# Mutating a minibinder against a DUF2835 protein

The target is a DUF2835 domain-containing protein from Gammaproteobacteria.

Target sequence: MTDFYFRLNISYQAFEQLYRTPNTVIKVREEAGRMLQIPAMRFVPFFSQLGVRGRFQLTLTDNNKFEKLVLLEQ

Starting binder: SLEEIAEIVEQAVINLLRAGKNPALVALVEMFAEGKIPDEKELEERLKKLSPSQQFVFRKIWKKAKKLGPKKIKKTVRKAIKKVKQ

Folding the sequences together gives this model.
Amino acid sequence: MTDFYFRLNISYQAFEQLYRTPNTVIKVREEAGRMLQIPAMRFVPFFSQLGVRGRFQLTLTDNNKFEKLVLLEQ
Amino acid sequence: SLEEIAEIVEQAVINLLRAGKNPALVALVEMFAEGKIPDEKELEERLKKLSPSQQFVFRKIWKKAKKLGPKKIKKTVRKAIKKVKQ
């Protein structure tokens, strides 16, 4: 299990536009410097009137399979 | 996979319920908890009573519910409700 930490600040309108493209991924640089590509659908639970905003913890298995995504703080 | 879709639906329902107790939101969630998936026309009428962000999230839940089917959506949404109630 490996944990990655990153911040997102995606506006409401920007996130809606992301969903117009099938299989959209969000590219983000995590705090240790690696680039992550995460399916945008993983962020749908965190979508609000403020868009998708805050610091997230992504947990992957040893096979780089998605385990969980947690919003830590806004 | 269908398991990943169910995980997203469960988390989305939890977050929606914890953010506020809109009666229209609760009614929609309970409908899915009984395995009842509305058609698009009924969904849109019910969504009008929700905020724009809630509408967006619930449309994604609805699309995923059609992929999961009545049995899995019922199980998934009931699990989410239980977690919210403790």

Every structure and binding outcome here comes from computation rather than measurement.

## Step 1: Val57→Ile

Val57→Ile, in the binder's fourth helix, is predicted to strongly disfavor binding. Val57 rests against the target's Phe47, whereas the isoleucine variant cannot be placed reliably on the target. Isoleucine is only one carbon larger, so space here may be tight. The starting design remains the current lead.

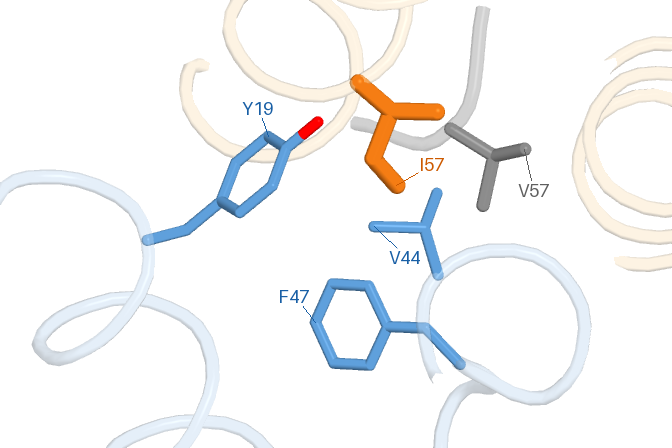
Val57→Ile, with the old side chain in gray, the new one in orange, and target residues Tyr19, Val44 and Phe47 in blue. In every panel, a dashed line is a polar contact in that particular model; the text counts only contacts that most of the models share.

## Step 2: Ala12→Tyr

With Ala12→Tyr in its first helix, the binder falls far behind the current lead in predicted binding. Alanine sits against the target's Pro45, and with tyrosine no convincing bound arrangement emerges. A phenol ring probably cannot fit where a methyl group did. Alanine stays.

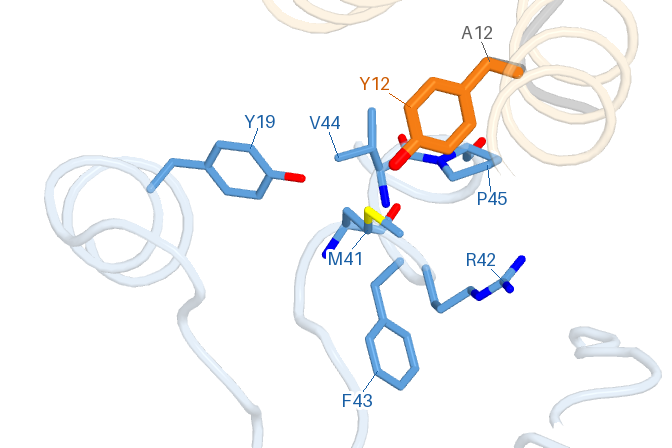
Ala12→Tyr, overlaid on the earlier design's pose, near target Tyr19 and the stretch from Met41 to Pro45.

## Step 3: Ser51→Leu

Introduced into a loop of the current lead, Ser51→Leu produces a large predicted gain in binding. Serine only grazes the target's Gln49, while leucine packs against it. Nearby, binder Ser53 gains hydrogen bonds to Gln49, involving both backbone and side chain. The larger, nonpolar residue may steady Gln49 where Ser53 can engage it. This variant becomes the current lead.

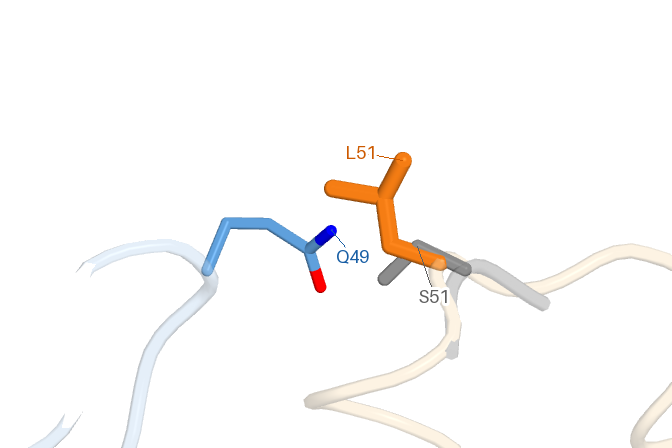
Ser51→Leu beside the target's Gln49.

## Step 4: Val57→Ile

When introduced into the Leu51 binder, Val57→Ile severely impairs predicted binding. Valine's contact with target Phe47 again gives way to a complex too uncertain to interpret. The improved loop does not rescue this mutation, and valine stays.

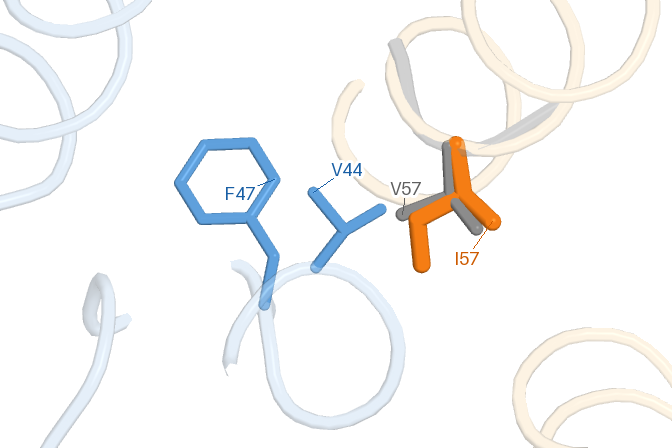
Val57→Ile with target residues Val44 and Phe47.

## Step 5: Trp62→Phe

Trp62→Phe, in the binder's fourth helix, has a roughly neutral influence on predicted binding. Neither ring holds a consistent contact with the target. Elsewhere, binder Glu4, Ile61 and Lys64 gain packing against target Arg42, Val44 and Met41 respectively, while binder Lys60 leaves Val44. The reshuffle brings no clear advantage, so the lead keeps tryptophan.

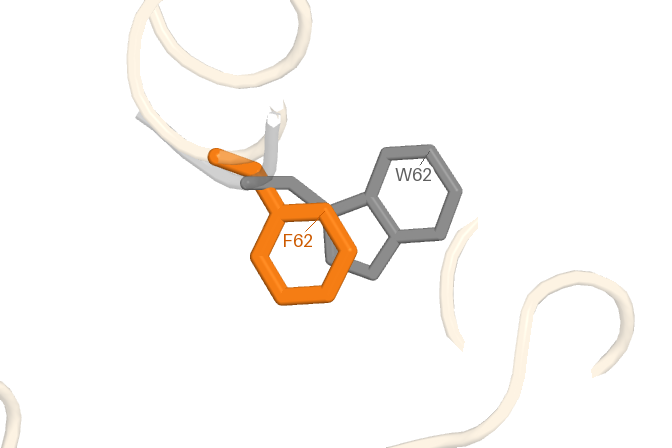
Trp62→Phe, with no target residue near enough to show.

## Step 6: Glu4→Tyr

The variant carrying Glu4→Tyr in the first helix is predicted to underperform the current lead. Glutamate forms a salt bridge with the target's Arg42; tyrosine instead lies against Met41 and Arg42. In this background, the new packing apparently does not repay the lost charge pairing. Glutamate is retained.

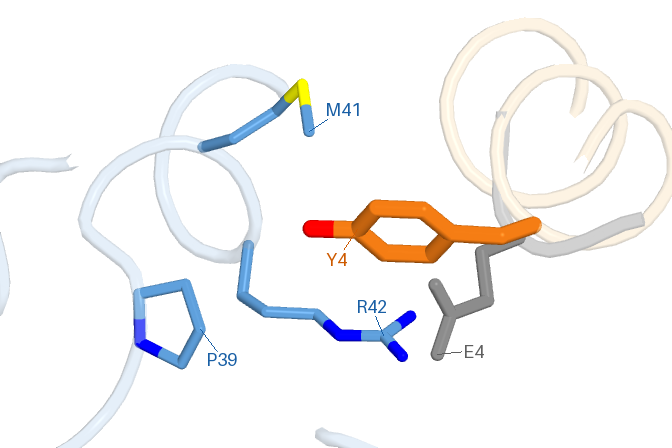
Glu4→Tyr near target Pro39, Met41 and Arg42.

## Step 7: Lys64→Gln

Placed in the lead's fourth helix, Lys64→Gln produces a gain in predicted binding. Lysine has no stable partner on the target, but glutamine settles against Met41. A shorter, uncharged side chain may sit more comfortably beside that hydrophobic methionine. The current lead now carries Leu51 and Gln64.

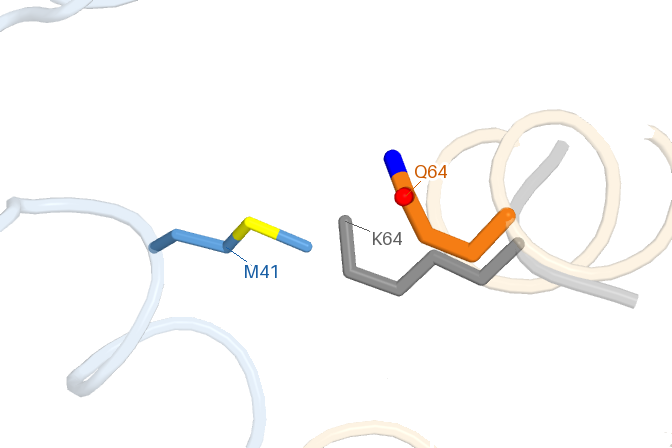
Lys64→Gln next to the target's Met41.

## Step 8: Pro52→Tyr

When introduced into this binder, Pro52→Tyr sharply impairs predicted binding. The backbone hydrogen bond from this position to target Tyr12 survives. However, binder Leu51 comes away from target Gln49, and binder Ser53 loses its hydrogen bond to the Gln49 backbone. Proline's rigidity, at the start of the fourth helix, may hold both neighbors in place. Proline stays.

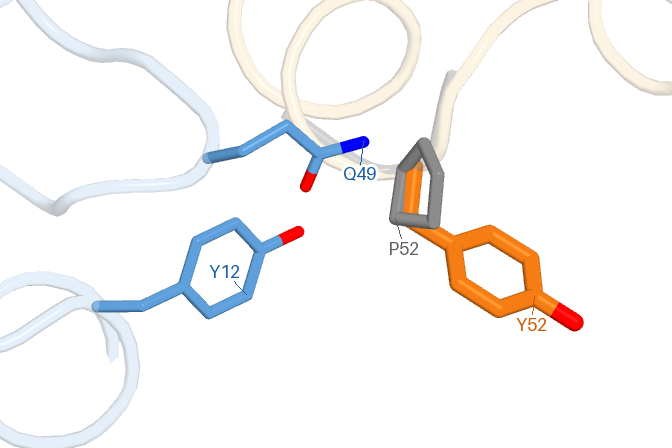
Pro52→Tyr with target Tyr12 and Gln49.

## Step 9: Lys60→Gly

Lys60→Gly, in the binder's fourth helix, disfavors binding in the prediction. Lysine lies against target Tyr19 and Val44, probably using the hydrocarbon part of its side chain. Glycine has nothing to put there and may also loosen the helix. Binder Gln64 loses touch with target Met41 too, and the mutation is dropped.

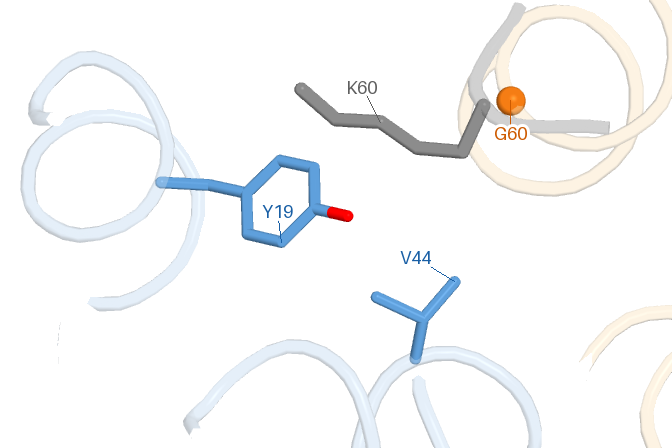
Lys60→Gly alongside target Tyr19 and Val44.

## Step 10: Ser53→Trp

Ser53→Trp, early in the fourth helix, leaves the binder far below the current lead in predicted binding. Serine nestles among target Tyr12, Phe47, Ser48 and Gln49. Tryptophan touches the same residues, but of the hydrogen bonding to Gln49, only the side-chain link remains.

Binder Glu7 also loses its salt bridge to target Arg42, and binder Leu51 and Val57 part from target Gln49 and Val44 respectively. Such scattered losses suggest that the bulky ring shifts the whole binder. Serine stays.

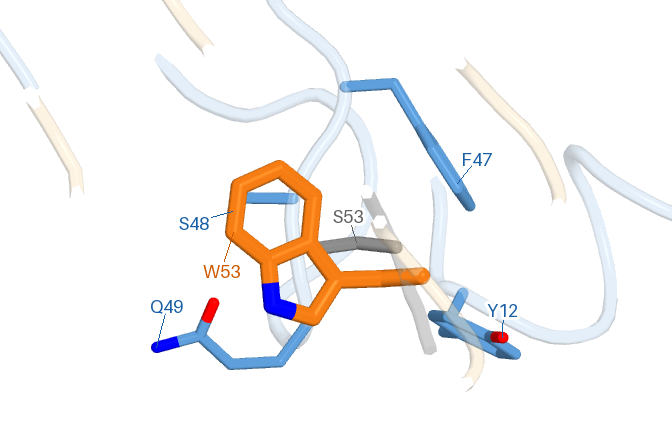
Ser53→Trp among target Tyr12, Phe47, Ser48 and Gln49.

## Step 11: Ile8→Ala

Introduced into the lead's first helix, Ile8→Ala produces a large loss in predicted binding. Isoleucine spans target Met41, Arg42 and Pro45, and without it the binder has no dependable modelled position. Alanine is probably too small to supply that hydrophobic anchor, so the lead is unchanged.

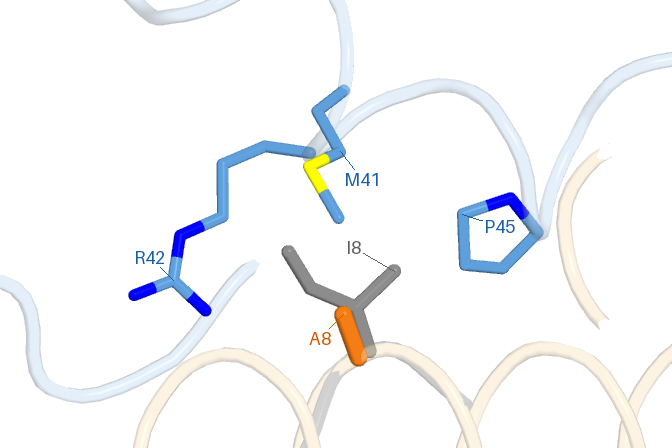
Ile8→Ala, superimposed on the earlier design's pose, with target Met41, Arg42 and Pro45.

## Step 12: Glu4→Tyr

When made in the binder that now carries Gln64, Glu4→Tyr has essentially no effect on predicted binding. Tyrosine trades the salt bridge with target Arg42 for packing against it, while binder Ile8 loses its own Arg42 contact. The same mutation was costly in step 6, so its effect seems to depend on the background, though the contacts do not show why. Glutamate stays.

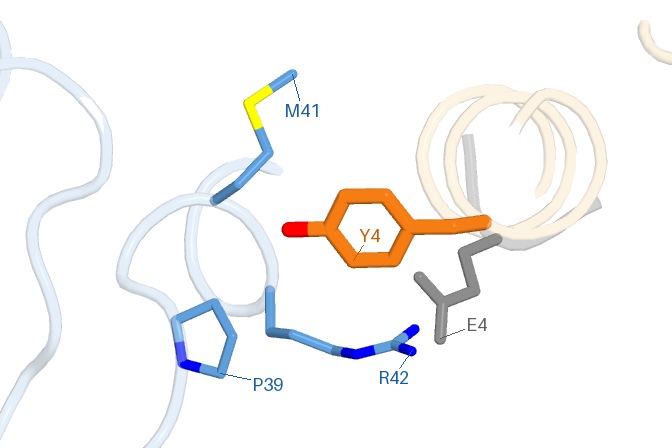
Glu4→Tyr beside target residues Pro39, Met41 and Arg42.

## Step 13: Val77→Phe

Val77→Phe, in the binder's fifth helix, is about neutral for predicted binding. Neither side chain makes lasting contact with the target, which fits the lack of effect. The mutation is not carried forward.

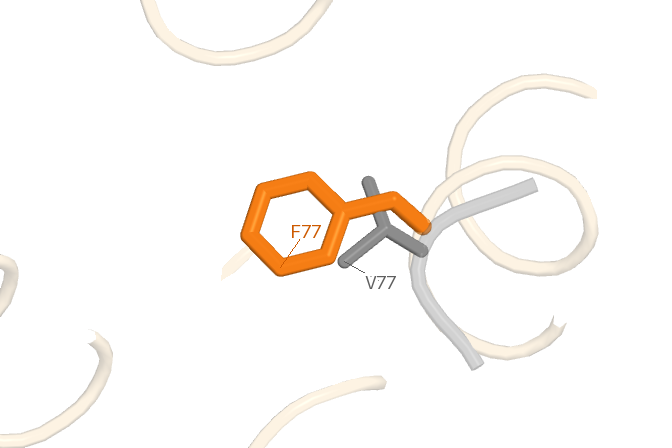
Val77→Phe, with no target residue within drawing range.

## Step 14: Ala12→Phe

The Ala12→Phe variant is predicted to underperform the current lead by a wide margin. Phenylalanine still touches target Pro45, and binder Gln11 picks up target Phe46. But binder Asn15 stops packing against Pro45, and binder Lys60 leaves target Val44. Together with step 2, this suggests that an aromatic ring is too large for the gap. Alanine stays.

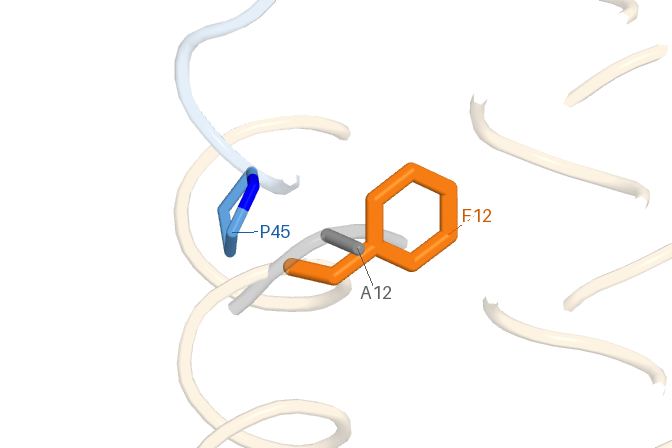
Ala12→Phe next to the target's Pro45.

## Step 15: Leu51→Val

Introduced into the lead's loop, Leu51→Val produces no clear change in predicted binding. Valine packs against target Gln49 as leucine does, so either branched, nonpolar side chain seems sufficient. The lead keeps leucine.

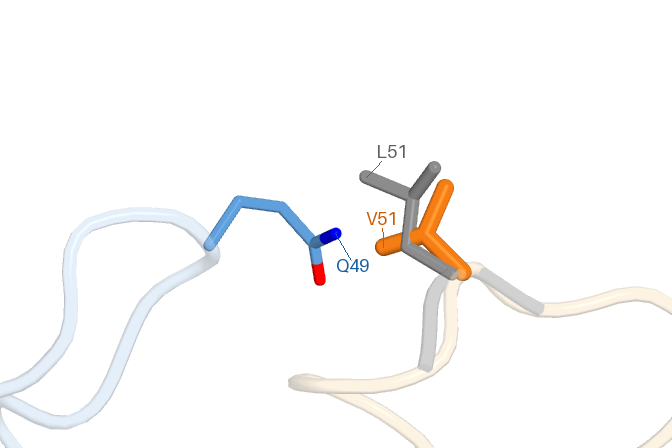
Leu51→Val with the target's Gln49.

## Step 16: Ser53→Val

When introduced into this binder, Ser53→Val greatly impairs predicted binding. Valine preserves the contacts with target Tyr12, Phe47 and Ser48 but loses every link to Gln49, and binder Leu51 lets go of Gln49 as well. Both valine and tryptophan are larger than serine and lack its hydroxyl, so size and hydrogen bonding may each matter. Serine is retained.

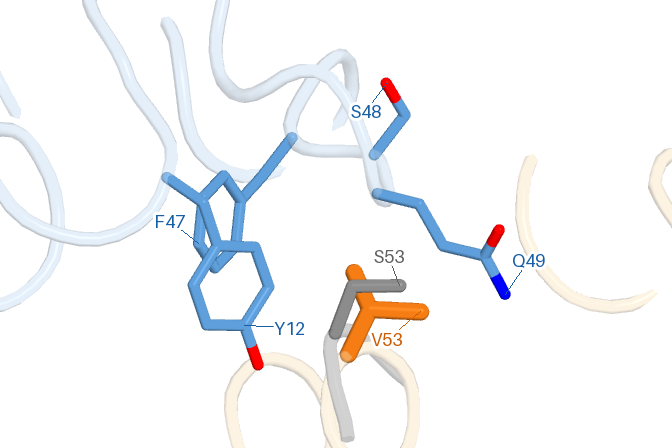
Ser53→Val amid target Tyr12, Phe47, Ser48 and Gln49.

## Step 17: Ile8→Leu

Ile8→Leu, in the binder's first helix, is expected to disfavor binding. Leucine reaches target Met41 and Arg42 but misses Pro45. Binder Glu7 loses its salt bridge to Arg42, and binder Gln64 its contact with Met41. Leucine and isoleucine are the same size, so the position of the branch probably matters. Isoleucine stays.

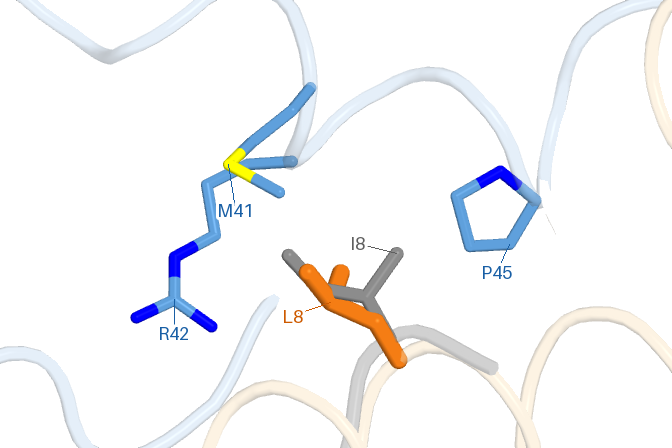
Ile8→Leu near target Met41, Arg42 and Pro45.

## Step 18: Phe56→Trp

With Phe56→Trp in its fourth helix, the binder outperforms the current lead in predicted binding. Tryptophan keeps phenylalanine's contacts with target Phe15, Glu16, Tyr19 and Phe47, and extends to Val44. Binder Val57 and Gln64 give up their packing on target Val44 and Met41 respectively. The broader ring seems to fill this largely aromatic patch well enough to outweigh those losses, and the mutation is kept.

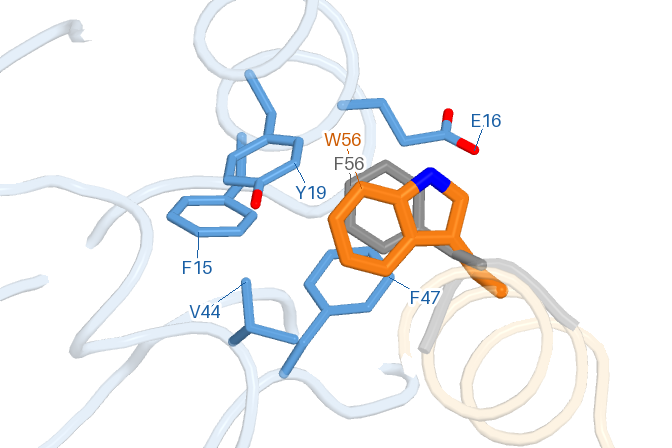
Phe56→Trp among target Phe15, Glu16, Tyr19, Val44 and Phe47.

## The final design

The best design in the series combines Ser51→Leu, Phe56→Trp and Lys64→Gln. Its predicted binding is far better than that of the starting design, and its interface is modelled with confidence.

Final binder: SLEEIAEIVEQAVINLLRAGKNPALVALVEMFAEGKIPDEKELEERLKKLLPSQQWVFRKIWKQAKKLGPKKIKKTVRKAIKKVKQ

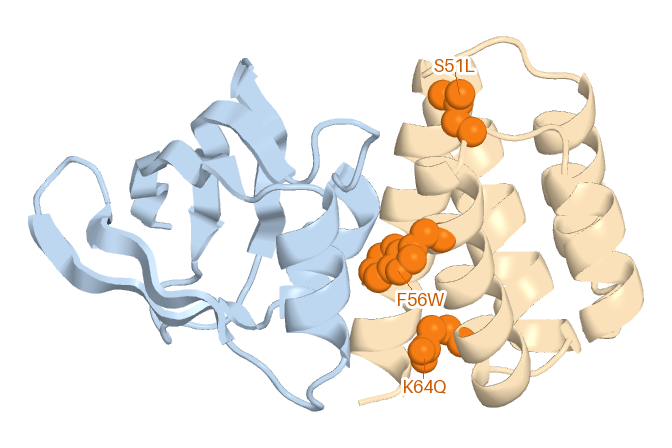
The final complex, with the target in pale blue, the binder in pale orange, and side chains that differ from the start as orange spheres.

## What this target wants from a binder

The predictions favor two closely fitted binder helices and a loop. On the first helix, they prefer Ile8 against target Met41, Arg42 and Pro45, and a small Ala12 over Pro45. Binder Gln11 and Asn15 also meet Pro45, and Glu7 pairs with Arg42, though none of these was varied. The salt bridge from binder Glu4 appears more negotiable.

On the fourth helix, they favor a large aromatic at position 56, with tryptophan ahead of phenylalanine on the patch around target Phe15, Tyr19 and Phe47. Beside it, the binder does best with a compact Val57 against target Phe47 and a long Lys60 reaching target Tyr19 and Val44. Glutamine is preferred to lysine at binder position 64, although its contact with target Met41 does not persist in the final design.

Around target Gln49, the favored binder has leucine or valine at 51, a rigid Pro52 and a small, hydrogen-bonding Ser53. The binder changes that the predictions penalize most are aromatic rings at 12 or 52, added bulk at 53 or 57, and trimming Ile8 to alanine.